Engineer: The target is the ribonuclease VapC from the Bacteroidota/Chlorobiota group: MSVRNVVLDSSAWIEYILDGPNAGEYAKALQAPAERIIVPTVCIFEVYRSIERIVSVKEALAVTMSMQTFTVDILSEGRAREAAMISRTHALSTADAVIYATALAHNADLLTQDADFMKLPSVRYFKRSR

The starting design is a 75-residue minibinder: MSPEAQFALHPVRRFAEQGELEKAIDFAKQFMAVMGFSDEEIREFERLVRSAEDPERAVAELFERFLEEFERRNR

Predicted complex (target, then binder):
């Protein structure tokens, strides 16, 4: 029985970073070895943009610097094609499709607060309290 | 302590636990620079880590202390 890899989508990262109601669940997942925590670069983009807007550029740099100490998955040509098919099949936005494609490619559970993923395989959905 | 600072403790502790002291120090110094620590403060942090009896055990503890003190005085 092997331990599965973990992907947090951008909503989960932001919840963890801002210490929201579900942060404890994500904190538990992030205790896994760093090589099993897969970070799609699109999540770095979305977290940076969100934290920059909510807090500051300085804080956006700080938190994304910490995120890249895990296993970063760069969007390859092959992954992009997989994401395009996933986007069509599951009616996901571009970013969501890239994230889900990354989770599938790494045999990972996707942890998320985004209801768009709720019914998909290998997804652990955490309901947003507001 | 701010959520950003708390999150930064994770990689420093992890590098230290894996015996990767140089990575721990490098990450901490870069994070301190981003947060606005002076060059003098960053050099003092590194000096204290490297002069400790057990630098790998000291690096995360010293990083946490420097972060706590920095945030306290910058409120």
């Amino acid at each position: 029985m092997s331990v599965r890899n973990v992907v947090l989508d951008s909503s989960a990262w932001i919840e963890y970073i801002l210490d929201g109601p579900n942060a404890g669940e994500y904190a538990k997942a992030l205790q896994a070895p760093a090589e099993r925590i897969i970070v799609p670069t699109v999540c770095i983009f979305e977290v940076y943009r969100s934290i920059e807007r909510i807090v500051s550029v300085k804080e956006a740099l700080a938190v994304t610097m910490s995120m890249q100490t895990f296993t970063v998955d760069i969007l390859s040509e092959g992954r992009a094609r997989e994401a395009a098919m996933i986007s069509r099949t599951h009616a996901l936005s571009t970013a969501d499709a890239v994230i889900y494609a990354t989770a599938l490619a790494h045999n990972a559970d996707l942890l998320t607060q985004d209801a768009d993923f709720m019914k998909l395989p290998s997804v652990r959905y955490f309901k947003r309290s507001r | 302590m701010s959520p950003e600072a708390q999150f930064a403790l994770h990689p420093v502790r992890r590098f230290a636990e894996q015996g990767e002291l140089e990575k721990a120090i490098d990450f901490a110094k870069q994070f301190m620079a981003v947060m606005g620590f002076s060059d003098e403060e960053i050099r003092e942090f590194e000096r204290l880590v490297r002069s400790a009896e057990d630098p790998e055990r000291a690096v995360a503890e010293l990083f946490e202390r420097f972060l706590e003190e920095f945030e306290r005085r910058n409120r």

Where do they meet?

Analyst: On a mostly helical target surface. From binder helix 1, Phe7 rests against target Trp13, Tyr16, Ser66, Met67 and Phe70, while His10 and Arg14 supply hydrogen bonds. From binder helix 2, Phe27, Phe31 and Val34 cover target Ala62, Met65, Ser66 and Thr69. Every structure and binding effect here comes from computation, not experiment.

Engineer: What does the first round, P11I in helix 1, do?

Analyst: Predicted affinity increases, so this becomes the parent, the design that edits build on. Proline touches target Thr69, while isoleucine also reaches Phe70 and probably suits a helix better. Binder Arg14 trades its hydrogen bonds to target Thr69 for one to the Ala32 backbone.

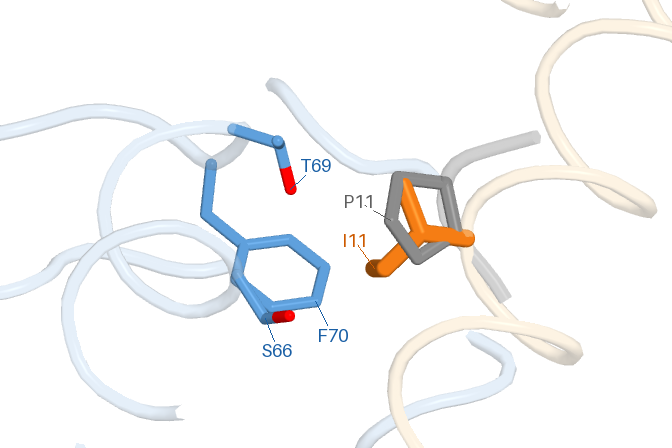
P11I near target Ser66, Thr69 and Phe70, with the old side chain gray, the new one orange and target residues blue. The close-ups each come from a single predicted structure, whose polar contacts are dashed; a bond that most other predictions lack is treated as absent in the text.

Engineer: And I11V at the same position?

Analyst: Predicted affinity is about the same, and isoleucine stays. Valine keeps target Thr69 and exchanges Phe70 for Ser66, suggesting that either branched hydrophobic residue fits.

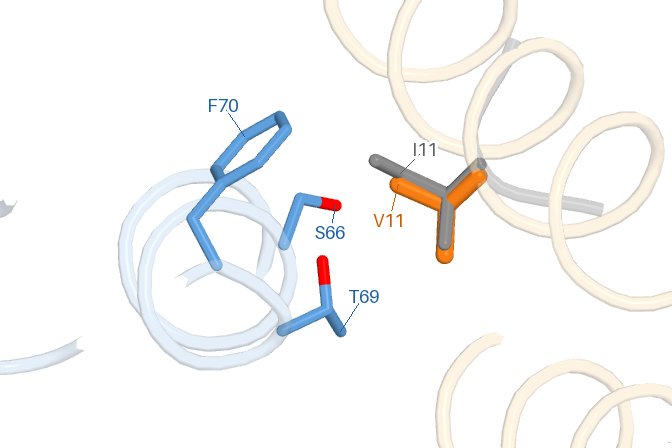
I11V beside target Ser66, Thr69 and Phe70.

Engineer: What about R14G/V34A?

Analyst: It is predicted to bind far worse and is dropped. No reliable placement emerges. Glycine cannot reproduce arginine's side-chain hydrogen bonds to the target backbone at Gln31 and Ala32, and alanine offers less to target Ala62. Either loss could matter.

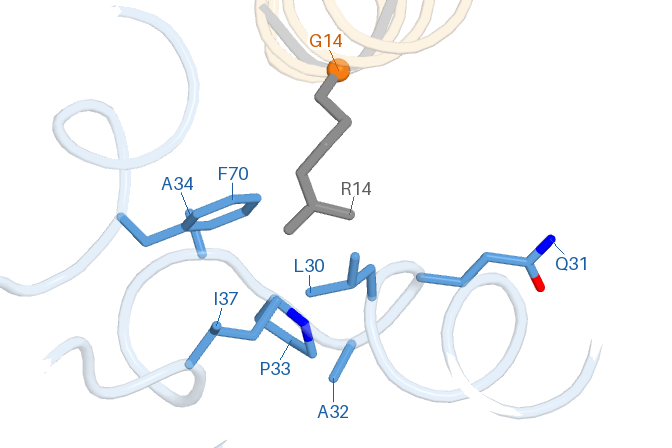
R14G laid onto the parent's pose, near target Gln31, Ala32 and Ala34.

Engineer: How does F31Y in helix 2 fare?

Analyst: The modelled interface improves, and tyrosine is kept. Both rings lie against target Ala62 and Met65, so their contacts do not explain the gain. Elsewhere, binder Glu4 picks up target Val63, and binder His10 loses target Gln31.

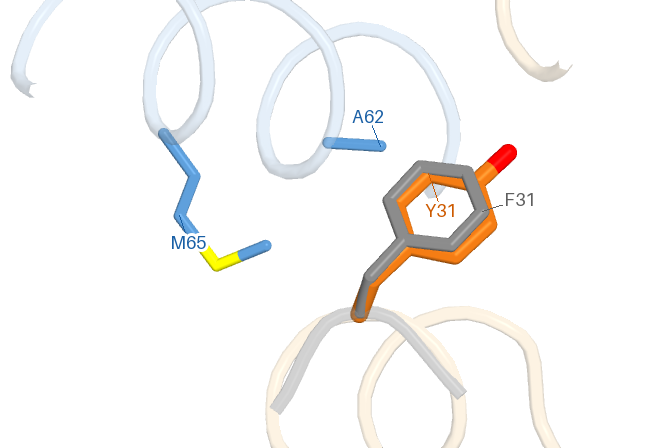
F31Y with target Ala62 and Met65.

Engineer: What comes of E4F/Q18E, both in helix 1?

Analyst: Predicted affinity is much higher, and both carry forward. Binder Glu4 sits near the like charge of target Glu59. Phenylalanine removes that pairing and contacts target Ile17, Ile51, Val55 and Glu59. Position 18 has no lasting contact either way, so charge relief and packing at position 4 are likelier causes, though not isolated.

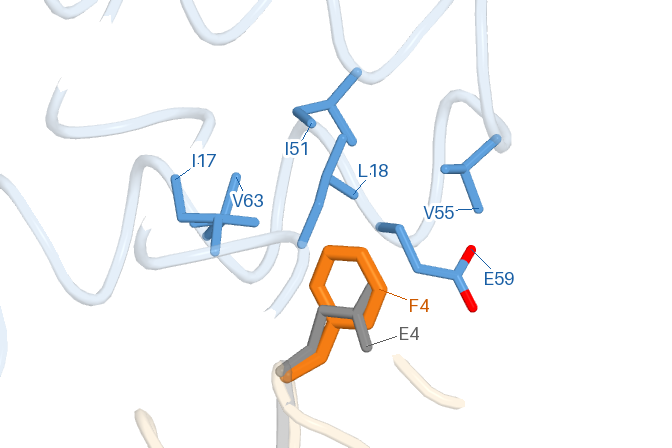
E4F among target Ile17, Ile51, Val55 and Glu59.

Engineer: And F4M/R14K/M35R?

Analyst: The modelled interface deteriorates sharply, so the parent stands. Methionine at position 4 loses target Ile51 and gains Val63. Lysine still bonds to the target backbone but loses Ala34. In helix 2, binder Arg35 forms a salt bridge with target Glu59 but gives up methionine's contact with Lys58. The loss cannot be assigned to one edit.

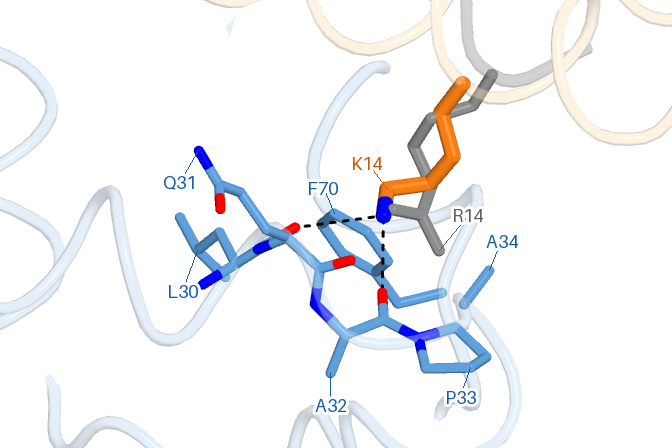
R14K near target Leu30, Gln31, Ala32 and Phe70.

Engineer: What happens with A8G/E17A/Q30S?

Analyst: This is expected to be a stronger binder and becomes the parent. Before and after, position 8 grazes target Ser66, position 17 has no stable contact, and position 30 meets target Met65. Binder Phe4 gains target Leu18 and binder Val34 gains target Leu61, so perhaps smaller side chains let the helices settle closer.

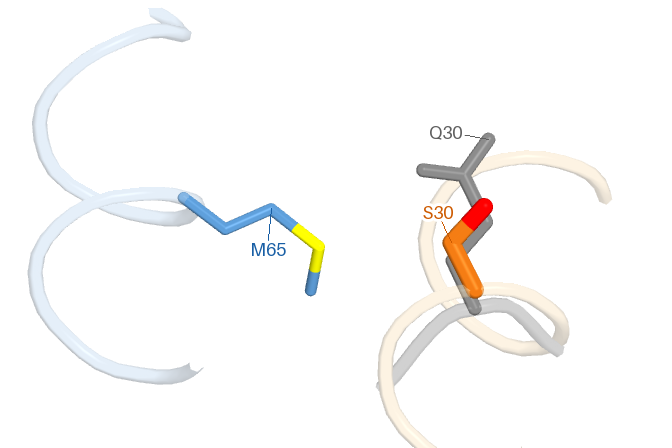
Q30S beside target Met65.

Engineer: Does E56A/E68R in helix 4 change anything?

Analyst: Predicted affinity holds about level, and the edits are not kept. Neither position engages the target steadily in either form.

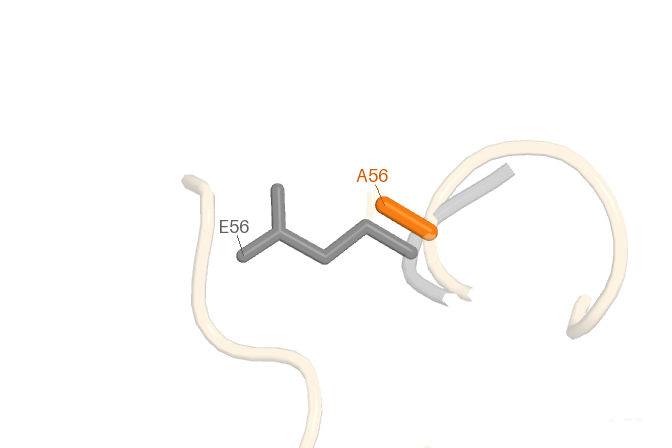
E56A, with no target residue close enough to draw.

Engineer: How about F4R/H10K/Y31F?

Analyst: Predicted affinity decreases steeply, and the parent remains. The variant has no dependable pose. Arginine puts a charge where phenylalanine meets target Ile17, Leu18, Ile51 and Val55, a plausible cost. But lysine also replaces a histidine that brushes the target, and the favorable tyrosine edit is undone.

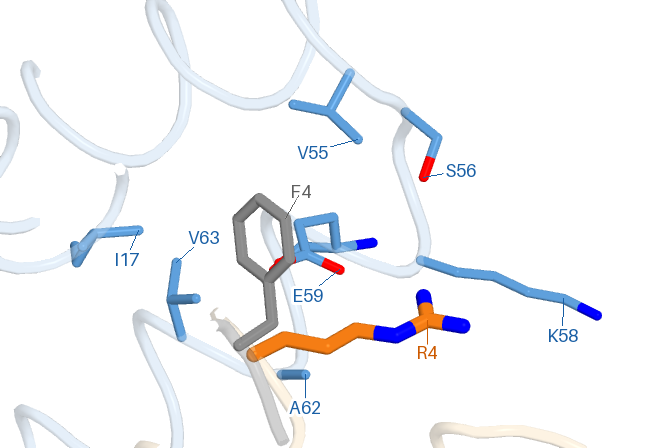
F4R near target Ile17, Val55, Glu59 and Val63.

Engineer: And S51E in helix 3?

Analyst: The modelled interface is essentially unchanged, so serine stays. Neither side chain holds a contact with the target.

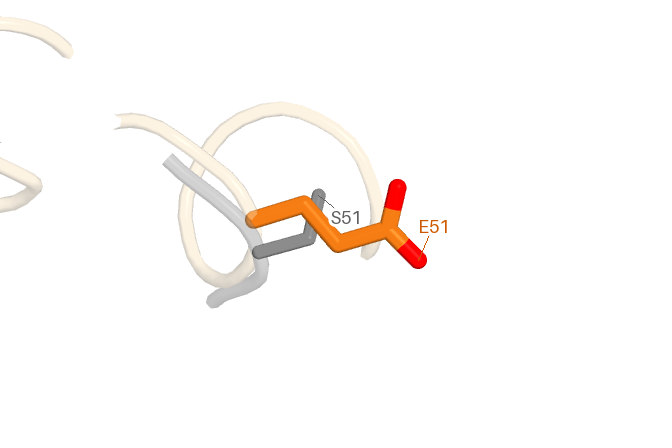
S51E, with no target residue within drawing range.

Engineer: What does H10E/R14F give?

Analyst: A much weaker binder is expected, and it is set aside. Neither new residue keeps a stable contact. Phenylalanine cannot donate arginine's hydrogen bonds to the backbone of target Leu30 and Ala32, and glutamate is probably a poor neighbor for those carbonyls. Binder Pro3, Phe4 and Phe7 also lose contacts.

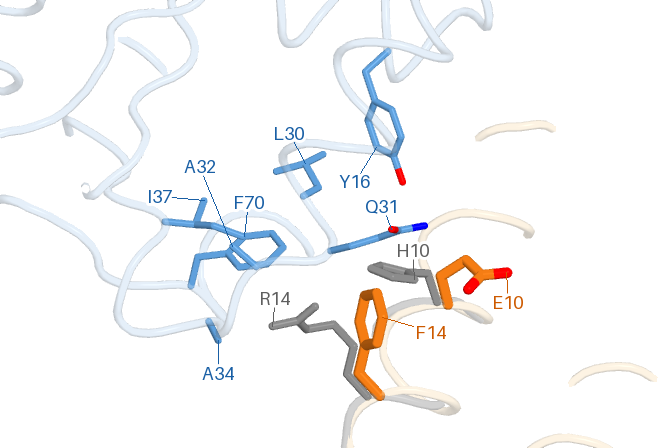
H10E/R14F near target Tyr16, Leu30, Ala32 and Phe70.

Engineer: What about R75Q at the binder's C-terminus?

Analyst: It is predicted to bind about equally well and is not adopted. This loop position has no persistent target contact with either residue.

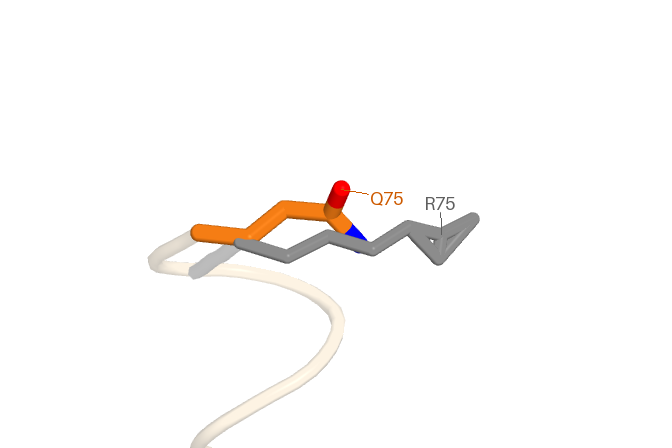
R75Q, with no target residue near enough to show.

Engineer: How does the round with F4A/I11A/V34F go?

Analyst: Predicted affinity is far lower, so the parent is retained. Binder Ala4 only skims target Glu59, Ala62 and Val63, and binder Ala11 only skims target Thr69, where the larger residues pack. Binder Phe34 keeps target Leu61 and swaps Ala62 for Met65. Binder Arg14 also leaves its backbone partners for target Thr69. Lost packing along helix 1 is a likely contributor.

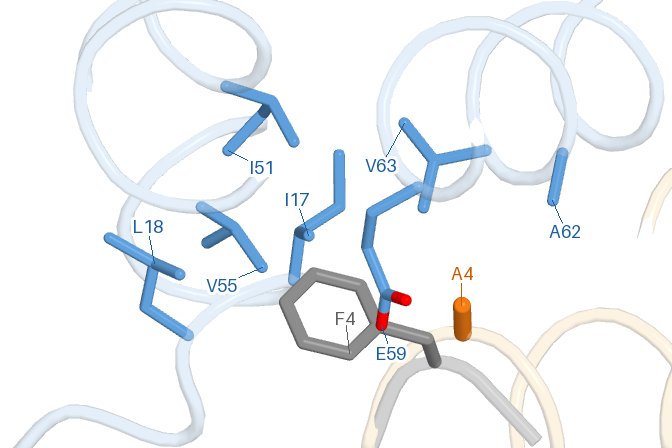
F4A among target Ile17, Leu18, Glu59 and Val63.

Engineer: And F4Q/A5N/A24G/A58S?

Analyst: Predicted affinity increases, and all four enter the parent. Glutamine gives up much of the ring's packing but keeps target Glu59 and Val63 and hydrogen-bonds to the Ile17 backbone. Binder Asn5 newly grazes target Glu59, while positions 24 and 58 still lack steady contacts. No edit earns sole credit, but position 4 evidently need not be aromatic.

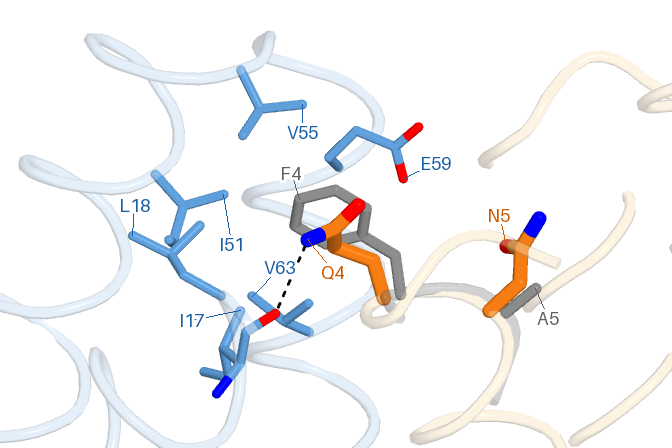
F4Q/A5N near target Ile17, Glu59 and Val63.

Engineer: What follows from F7Q/F27Y/M35L?

Analyst: It is predicted to bind much worse and is discarded. Without a trustworthy pose, only the old contacts guide us. Binder Phe7 fills a largely aromatic and hydrophobic patch around target Trp13, Tyr16 and Phe70, which glutamine probably suits poorly. The other edits may disturb packing on target Met65, Ser66 and Thr69, or on Lys58 and Glu59.

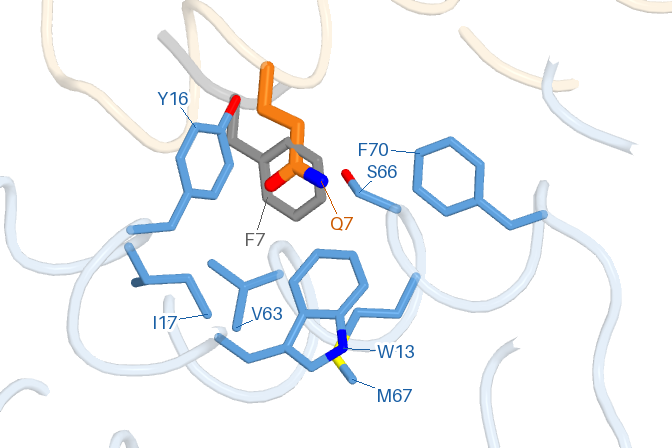
F7Q among target Trp13, Tyr16, Met67 and Phe70.

Engineer: What does Y31E do alone?

Analyst: The modelled interface deteriorates greatly, so tyrosine stays. Glutamate keeps target Ala62 but loses Met65. Binder Phe27 and Ser30 also lose that methionine, and binder Met35 loses target Lys58. The ring appears to support packing along helix 2 in a way a charged side chain cannot.

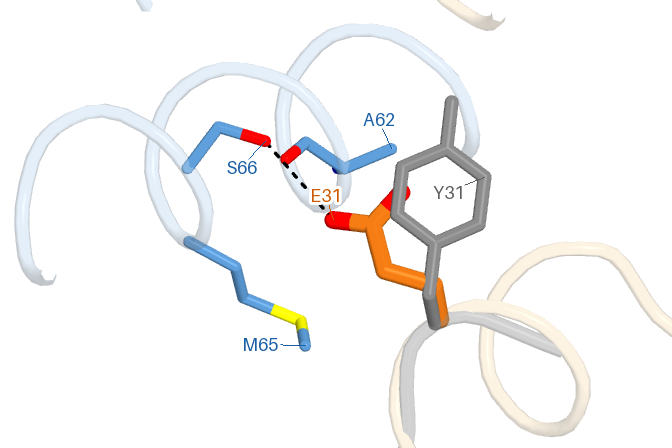
Y31E beside target Ala62, Met65 and Ser66.

Engineer: And G8N in helix 1?

Analyst: Predicted affinity decreases sharply, and glycine remains. Glycine lightly touches target Ser66, while the asparagine variant cannot be placed reliably. Since alanine is also accommodated, there may be room only for a small residue.

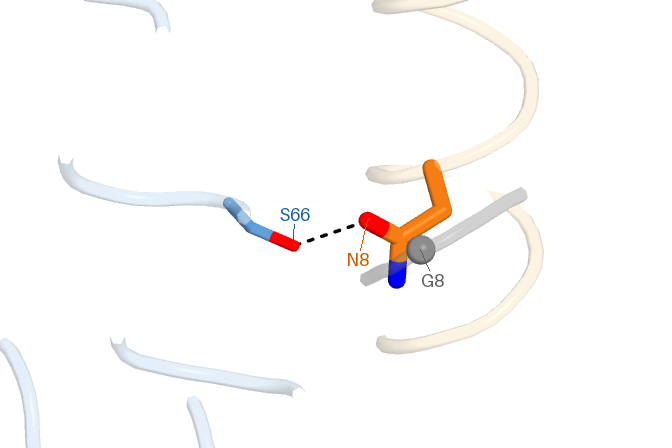
G8N beside target Ser66.

Engineer: How does R14H/F15M/S30K compare?

Analyst: This is expected to be a weaker binder and is not kept. Histidine touches target Pro33 but lacks arginine's backbone bonds and its contact with target Phe70. Position 15 still meets target Thr69, and binder Lys30 hardly reaches target Met65. The missing hydrogen bonds are a plausible cause, though not isolated.

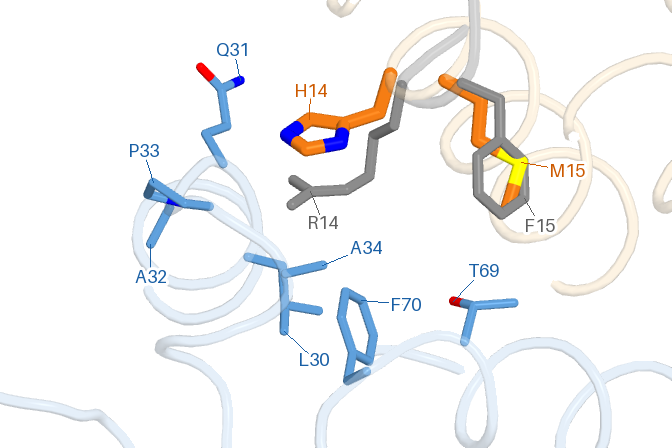
R14H/F15M near target Leu30, Ala32, Pro33 and Thr69.

Engineer: Which design is best overall?

Analyst: The one carrying E4Q/A5N/A8G/P11I/E17A/Q18E/A24G/Q30S/F31Y/A58S. Its predicted affinity is far higher than the starting design's, and its interface is modelled with confidence. Its sequence is: MSPQNQFGLHIVRRFAAEGELEKGIDFAKSYMAVMGFSDEEIREFERLVRSAEDPERSVAELFERFLEEFERRNR

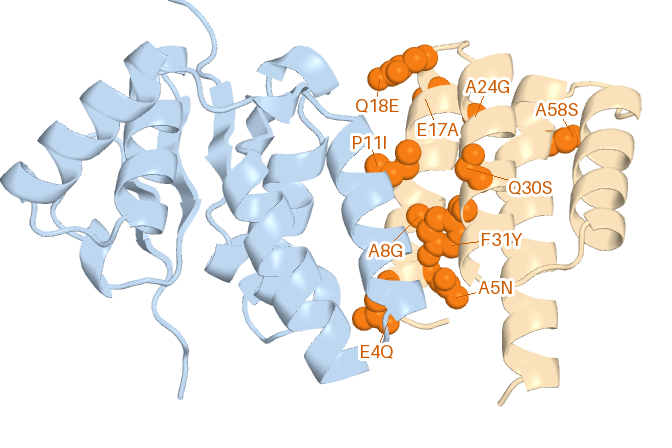
The final complex, with the target pale blue, the binder pale orange and side chains that differ from the start as orange spheres.

Engineer: So what does this target want from a binder?

Analyst: On binder helix 1, the predictions favor Phe7 against the target's aromatic patch, isoleucine or valine at 11 over target Thr69, and arginine at 14 reaching the backbone of target Leu30 and Ala32. Position 4 does best with a sizeable neutral residue, glutamine or phenylalanine, beside target Glu59. The evidence for positions 4, 7 and 14 comes only from combined edits. On helix 2, they favor tyrosine at 31 over target Ala62 and Met65, flanked by binder Phe27, Val34 and Met35. Edits confined to helices 3 and 4 or the tail make little difference. The predictions argue against a charge or alanine at 4, a larger residue such as asparagine at 8, proline at 11, glutamate at 31, and replacing binder Phe7 or Arg14.